Redesigning a two-helix minibinder against a bacterial transmembrane protein

Target, a transmembrane protein from bacteria: MISESNISKGFIAAGLANITAVPIFSKLFTNQVINNTQPEVMSNFGLVMIMVWGLAYIAVNKKHKTLKWLVGIFALEKIIYAFIWLNWLLKNDLSIVYKQDTLAGVFYTIYGVNDFIFFLFFTYVFFKTPKQ
Binder, the 71-residue starting design: WRRKFFQRIQVRLFKIALQLLIEEEKEEDKKGGKKGGKNKKEKKKEEQSEFFVQILQLLLNILIWIMRRQD

Predicted starting complex, target first:
């Protein structure tokens, strides 16, 4: 189905998405709109955590076959963000975020979808990986 | 209060993830043998993995320190 080379590229893509999105959308950790829209999740501490998770995805891109449960933790981490995003989206008006800052609006538009896609990817890899 | 709850969950999950990665590296060392069993490819791969683990451990320690100063 998905080749080992493409699985490795998927881990790298997940990592690069996390590592590059944070500095760009947060304006190098100065975007108060991102911080204040979801302060419990997207504080600058939380943004650094997102980048740290991204480093972990890249670190294991060629080792996933022996790390089934770590991949499972990656899937769990992604679905937590997707769930938090969906709950926020159902209770809040995204257009208000865009009016405050365009980059923050884009960030809050895409992060949950991005994380759900990678949740599906990590879940696939988890089930494909034999138990150790 | 709730802000720190999410931070603590994320740090705890990452601690578990790092522990799993460290345990995998111990298993590789045992299987790889101690002397003369490693070629250039395996040695390079092992050095990169150890480097990433060290960086991740350092970042986790810094984040824990920052989190405690917020208390």
């Amino acid at each position: 189905m998905i080749s080992e080379s493409n699985i490795s590229k998927g881990f790298i893509a997940a990592g690069l998405a996390n590592i590059t999105a944070v500095p760009i959308f947060s304006k190098l950790f100065t975007n108060q709109v991102i911080n204040n829209t979801q302060p419990e999740v997207m504080s600058n501490f939380g943004l650094v955590m997102i980048m740290v998770w991204g480093l972990a995805y890249i670190a294991v891109n060629k080792k996933h076959k022996t790390l089934k449960w770590l991949v499972g933790i990656f899937a769990l981490e992604k679905i937590i963000y997707a769930f938090i995003w969906l709950n926020w989206l159902l209770k809040n008006d995204l257009s208000i975020v865009y009016k405050q800052d365009t980059l923050a609006g884009v960030f809050y538009t895409i992060y949950g979808v991005n994380d759900f896609i990678f949740f599906l990817f990590f879940t696939y890899v988890f089930f494909k990986t034999p138990k150790q | 209060w709730r802000r720190k709850f999410f931070q603590r969950i994320q740090v705890r999950l990452f601690k578990i993830a790092l522990q799993l990665l460290i345990e995998e590296e111990k298993e590789e060392d045992k299987k790889g043998g101690k002397k003369g069993g490693k070629n250039k490819k395996e040695k390079k791969k092992e050095e990169q993995s150890e480097f990433f683990v060290q960086i991740l451990q350092l970042l986790l320690n810094i984040l824990i320190w920052i989190m405690r100063r917020q208390d």

The site on the target was mostly greasy and helical. F45, V48, M49, V52, W53, L55, A56, A59 and V60 formed one stretch, and W69, L70, I73, L76, I80, Y81 and I84 another. Polar groups sat at its edges: E40 and S43 near one end, K63 and T66 near the other. The binder laid two helices on it. Helix 1 ran from R3 and F6 near E40 and V41 to E24, E25 and E28 near T66 and K63; helix 2 added F52, L56, L59, L63, I66 and M67. Everything described here, structures and effects alike, comes from a computational model: the predictions are likely to be informative, but none has been tested by experiment. "The template" means the best design so far, to which each step was compared.

1. The first replacement was L to M at position 20, in helix 1. It was predicted to be neutral, and the template stayed as it was. L20 had rested against W69 and L70; M20 kept both and reached I73, while nearby L21 lost V60. One nonpolar side chain had taken over from another of similar size, which probably explains the small effect.

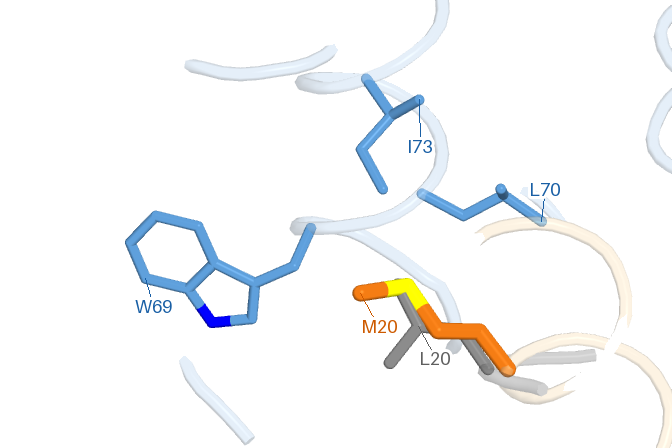
Close-up of L20M, with the old side chain in gray, the new one in orange and the target's W69, L70 and I73 in blue. Only one of the repeated predictions is pictured each time, with dashes for its possible hydrogen bonds; the discussion ignores those that don't recur across predictions.

2. Two helix 1 replacements came together: F to M at position 6 and E to S at position 24. The pair was predicted to impair binding and was not kept. F6 had sat against V41, Y81 and I84; M6 held V41 and I84 but lost Y81, touching E40 instead. S24 kept L67 without the hydrogen bond E24 had made to T66. Losing an aromatic ring beside Y81 may have mattered, though the pair cannot be separated here.

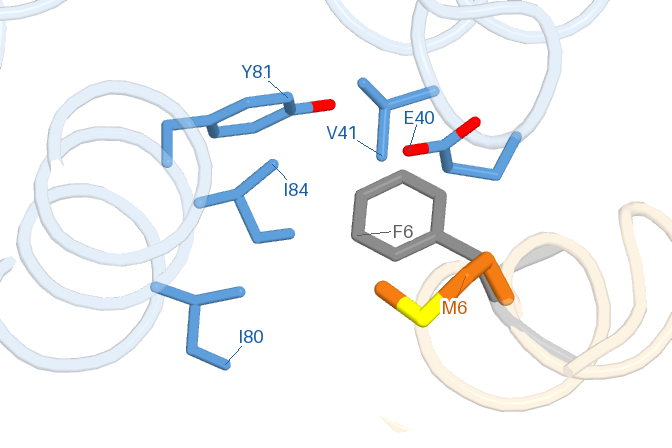
Close-up of F6M with the target's E40, V41, I80, Y81 and I84.

3. Next, R to Q at position 3 was combined with F to M at position 6. This variant came out behind in the prediction, so the template stood. Q3 still touched E40, as R3 had, and added P39, whereas M6 again gave up Y81. Q3 also gave up a positive charge near the acidic E40, so either change could have contributed.

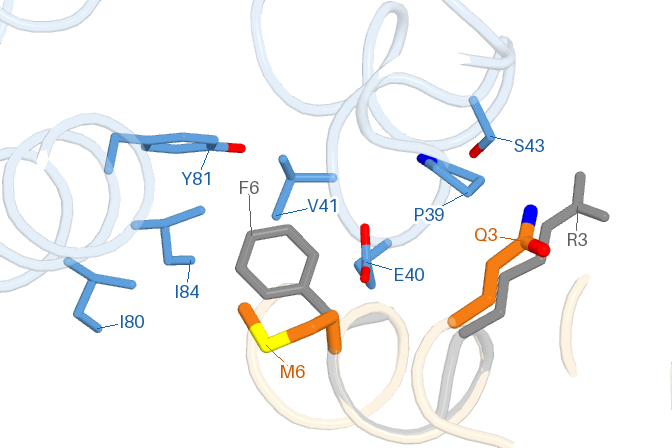
Close-up of F6M and R3Q with the target's P39, E40, V41, S43, I80, Y81 and I84.

4. Three replacements followed: E to S at position 24, E to D at position 28, and L to F at position 56 in helix 2. Together they were predicted to be damaging, and none was carried forward. F56 kept L55 and A56 and gained A59, but S24 made only marginal contact with T66 and L67, and D28 lost the salt bridge E28 had formed with the target's K63. The shorter acid probably fell short of that lysine; how much each change cost is unknown.

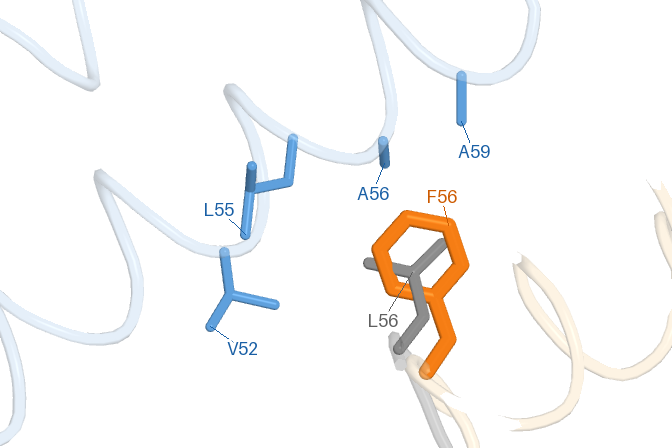
Close-up of L56F with the target's V52, L55, A56 and A59.

5. Here F to M at position 6 and E to S at position 24 returned, joined by Q to Y at position 7. The triple was predicted to be strongly damaging, and the template was retained. The model no longer placed the binder reliably, so its contacts cannot be read. The same variant without Y7 had done less badly in step 2, which points to Y7 as the added burden. Q7 had lain against F45, and the bulkier tyrosine may not have fitted there.

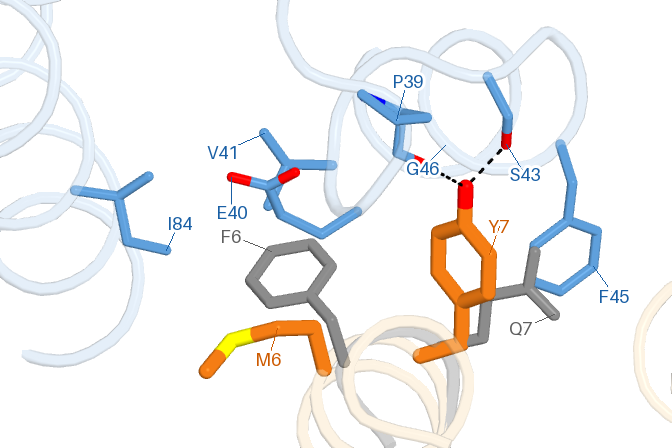
Close-up of Q7Y and F6M with the target's P39, E40, V41, S43, F45, G46 and I84.

6. A single replacement in helix 2 put Y in place of L at position 63. It was predicted to impair binding severely, and L63 remained. The leucine had been in contact with F45 and M49, two nonpolar target residues. With tyrosine the modelled complex lost its definition; a larger side chain carrying a hydroxyl was probably a poor match for that greasy spot.

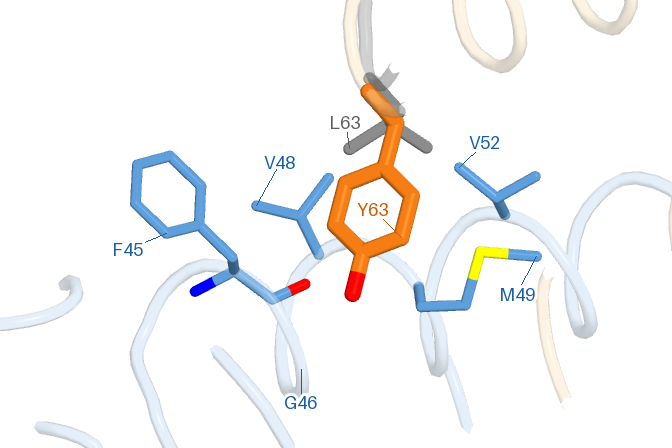
Close-up of L63Y with the target's F45, G46, V48, M49 and V52.

7. Three nonpolar residues were exchanged for others: F to W at position 6, L to I at position 21 and L to V at position 56. The set came out behind in the prediction, leaving the template unchanged. The originals had touched V41, Y81 and I84 (F6), V60 (L21), and L55 and A56 (L56). No dependable arrangement emerged for the variant, so the cause could not be assigned to any one of them.

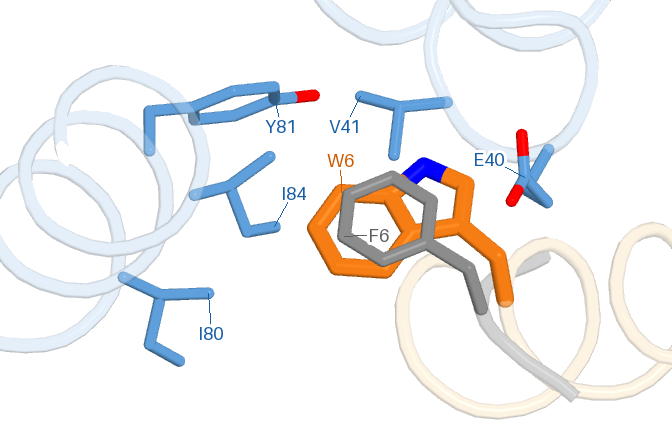
Close-up of F6W with the target's E40, V41, I80, Y81 and I84.

8. R to Q at position 3 was tried again, now with Q to N at position 10, also in helix 1. The pair was predicted to improve binding, and Q3 and N10 entered the template. Q3 touched P39 and E40. Q10 had contacted M49 and Y81 and hydrogen-bonded to W53; N10 kept M49 and the W53 bond and added a hydrogen bond to Y81. That extra polar link is a plausible source of the gain, but Q3 may share in it.

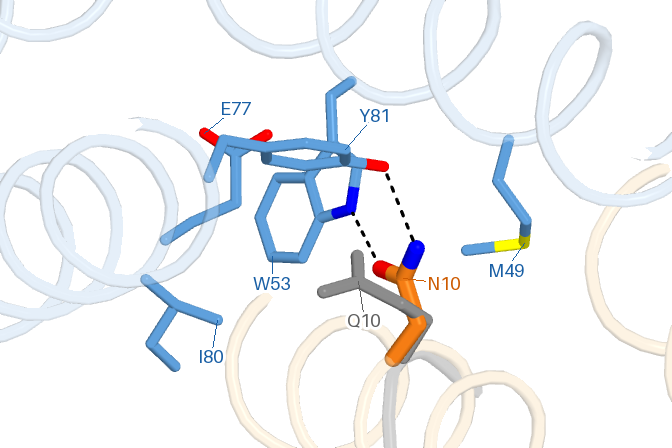
Close-up of Q10N with the target's M49, W53, E77, I80 and Y81.

9. The replacement of E by S at position 24 was then made alone. It was predicted to be tolerated, with no clear change, and E24 stayed. Serine lost the hydrogen bond to T66 but remained against L67. That bond therefore seems to have been worth little in the model, perhaps because such a polar contact lies at the edge of the site.

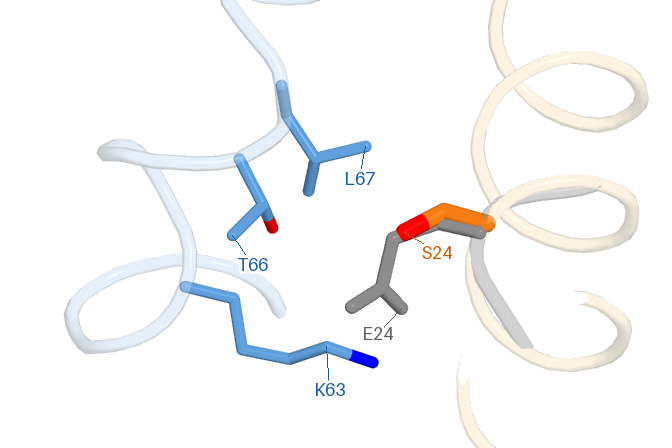
Close-up of E24S with the target's K63, T66 and L67.

10. At position 7, Q was replaced by E. This was predicted to impair binding, so Q7 was kept. The contacts alone would not suggest it: E7 still lay against F45 and gained a hydrogen bond to S43. A likely explanation is that a negative charge beside an aromatic residue cost more than the new bond returned.

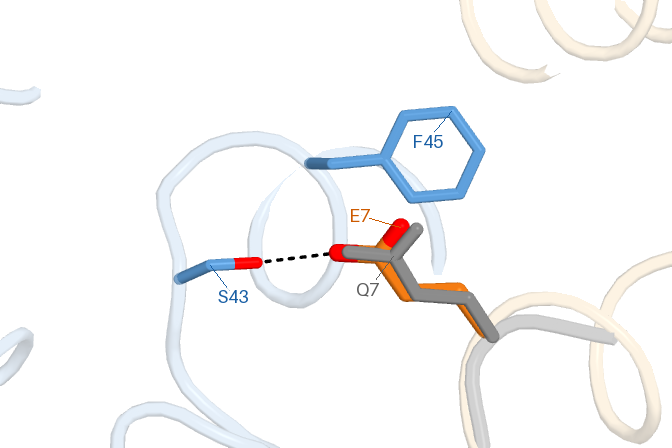
Close-up of Q7E with the target's S43 and F45.

11. F to L at position 6 was the next replacement, again on its own. The leucine came out behind in the prediction, and F6 stayed. F6 had touched V41, Y81 and I84; L6 kept I84, picked up E40 and lost the other two. The smaller, non-aromatic side chain probably covered less of this nonpolar pocket.

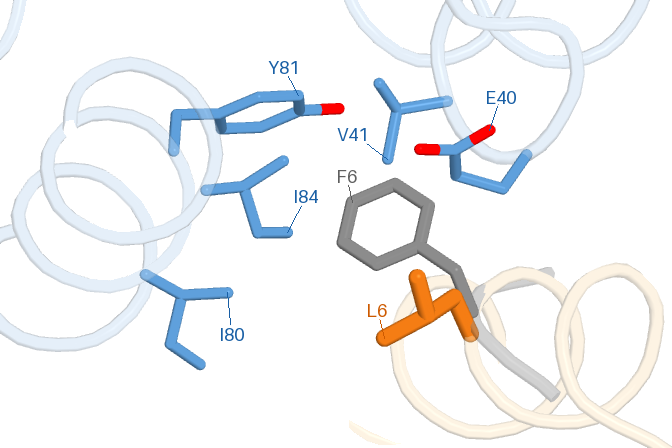
Close-up of F6L with the target's E40, V41, I80, Y81 and I84.

12. Three replacements were combined: L to M at position 20, K to A at position 30, and F to E at position 52 in helix 2. The combination was predicted to be advantageous, and all three joined the template. M20 kept W69 and L70 and added I73, as before. Position 30 had no steady target contact either way. E52 still lay against A59, where F52 had been, and it brought a negative charge to the end of the site that holds K63, a possible benefit. M20 alone had been neutral on the starting design, but the three were not separated.

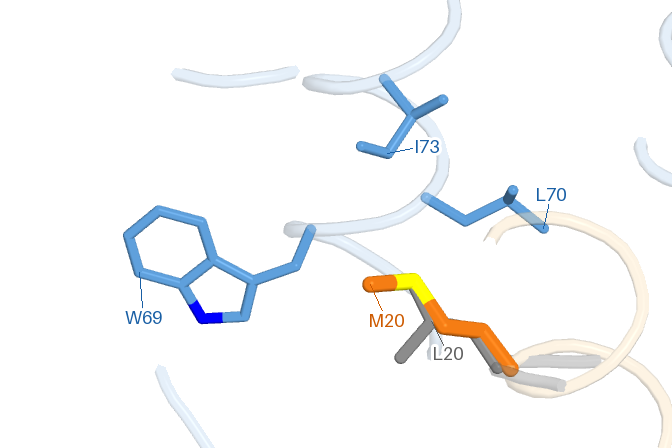
Close-up of L20M with the target's W69, L70 and I73.

13. Q to E at position 7 came back with I to F at position 55, in helix 2. The pair was predicted to be damaging, and the template held. E7 repeated its earlier pattern, resting on F45 with a hydrogen bond to S43. I55 had made no steady target contact and F55 only grazed L55, while L59 lost V52. The charge at position 7 remains a likely culprit, with F55 a possible second.

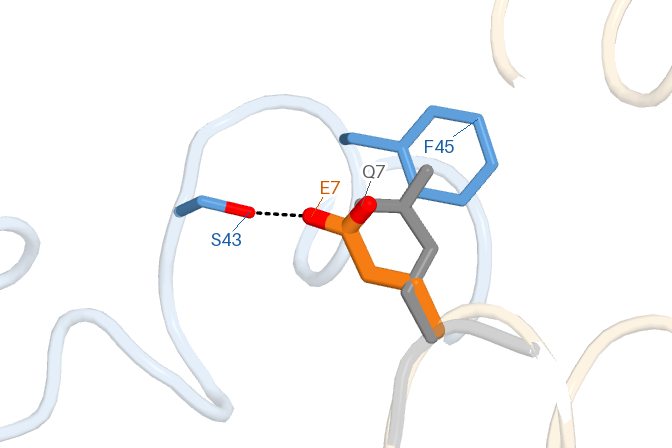
Close-up of Q7E with the target's S43 and F45.

14. Three helix 1 replacements followed: R to A at position 2, F to A at position 14, and E to S at position 24. They were predicted to impair binding greatly, and none was adopted. F14 had covered V52 and W53; A14 kept only W53. S24 again lost T66, but that change had been neutral alone on the previous template, and R2 had no steady contact to lose. The missing bulk at position 14 is therefore the likeliest cause, though not an isolated one.

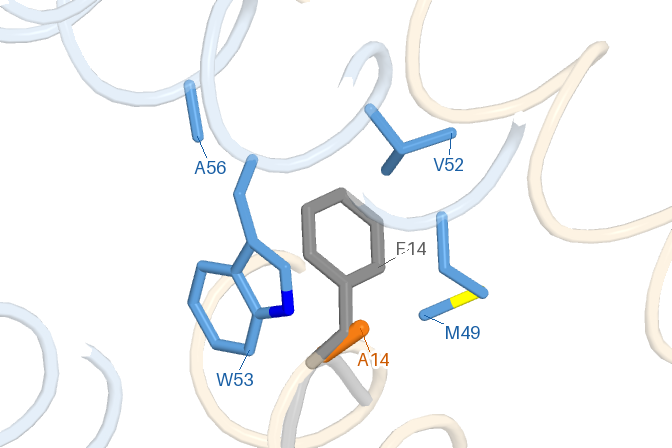
Close-up of F14A with the target's M49, V52, W53 and A56.

15. At position 24, E gave way to Y. This single replacement was predicted to improve binding, and Y24 became part of the template. E24 had hydrogen-bonded to T66 and touched L67; Y24 lay against K63, T66 and L67. Its broad aromatic surface probably made more of this edge than the acid had, even as L13 lost contacts with I73 and E77.

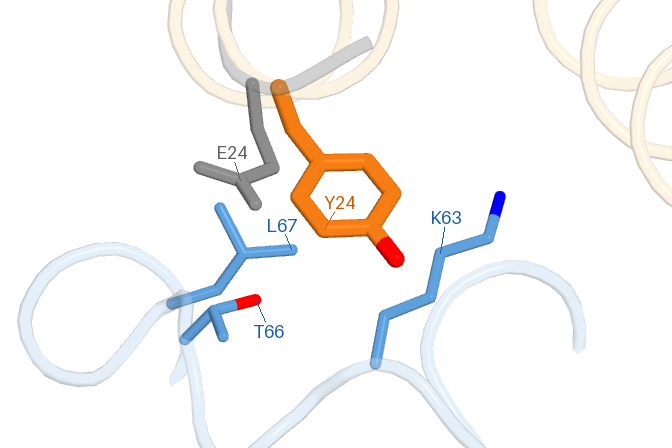
Close-up of E24Y with the target's K63, T66 and L67.

16. F to M at position 6 was paired with L to I at position 59, in helix 2. The prediction placed the pair behind the template, which did not change. M6 touched E40 and V41 but lost Y81 and I84, whereas I59 still met V52 just as L59 had. The poorer cover at position 6 is the simpler explanation, although I59 was not tested alone.

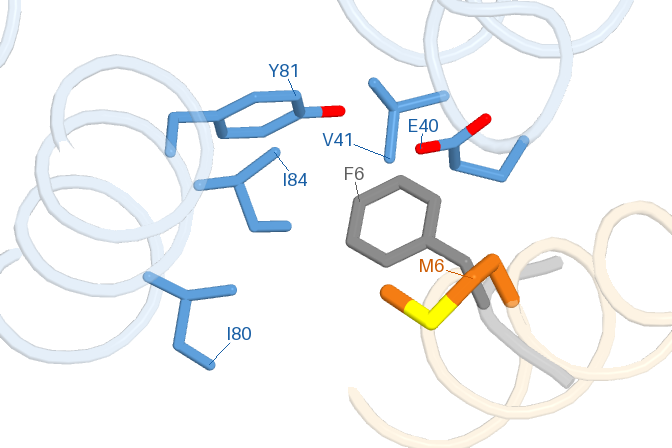
Close-up of F6M with the target's E40, V41, I80, Y81 and I84.

17. This step joined R to A at position 2, V to L at position 11, and L to F at position 56. The trio was predicted to be highly damaging and was dropped. L11 kept F45 and M49, and F56 held L55 and A56 while adding A59. Around them, however, F14 lost A56, E52 lost A59 and L59 lost V52. The added bulk may have disturbed these neighbours, but no single replacement can be blamed.

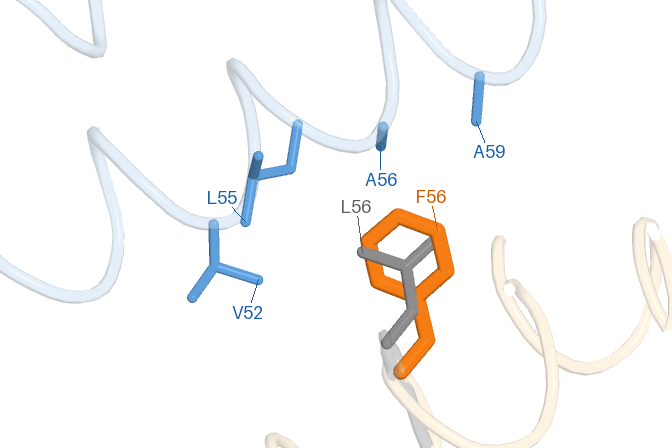
Close-up of L56F with the target's V52, L55, A56 and A59.

18. Two helix 1 residues were changed to leucine: N at position 10 and A at position 17. Binding was predicted to suffer badly, and N10 and A17 were retained. N10 had touched M49 and hydrogen-bonded to W53 and Y81; A17 had rested on W53. The variant gave no reliable complex. Leucine cannot make those side-chain hydrogen bonds, and it is bulkier than alanine, so either change could be at fault.

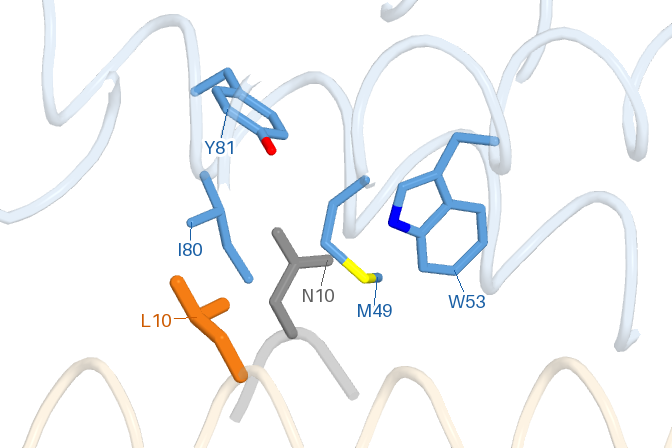
Close-up of N10L, laid onto the earlier design's pose, with the target's M49, W53, I80 and Y81.

The overall best was thus the template from step 15, carrying Q3, N10, M20, Y24, A30 and E52. It was predicted to bind far better than the starting design, with a confidently modelled interface in which E52 also formed a salt bridge with K63.

Final design: WRQKFFQRINVRLFKIALQMLIEYEKEEDAKGGKKGGKNKKEKKKEEQSEFEVQILQLLLNILIWIMRRQD

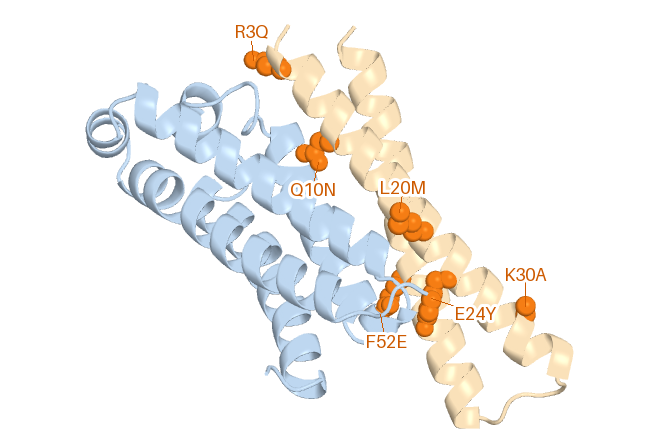
The whole final complex, with the target in pale blue, the binder in pale orange and the side chains that differ from the start shown as orange spheres.

What this target wants, as far as the predictions go, is a nonpolar binder face with a few well-placed polar groups. Position 6 favors phenylalanine against V41, Y81 and I84: leucine alone was worse, and methionine and tryptophan appeared only in combinations that lost. Position 14 probably needs its large aromatic ring over V52 and W53. In helix 2, L63 should stay leucine against F45 and M49, and L56 is best left alone, since every set that altered it fell behind.

Polar side chains pay where the target offers partners. N10 suits W53 and Y81, and position 7 favors neutral glutamine over glutamate; tyrosine there also looks harmful. Near K63, acids at positions 25 and 52 are reasonable, while position 24 favors tyrosine and tolerates serine. Position 20 accepts leucine or methionine. The predictions advise against extra bulk where helix 1 meets W53, charge beside F45, and trimming the large nonpolar residues at the center.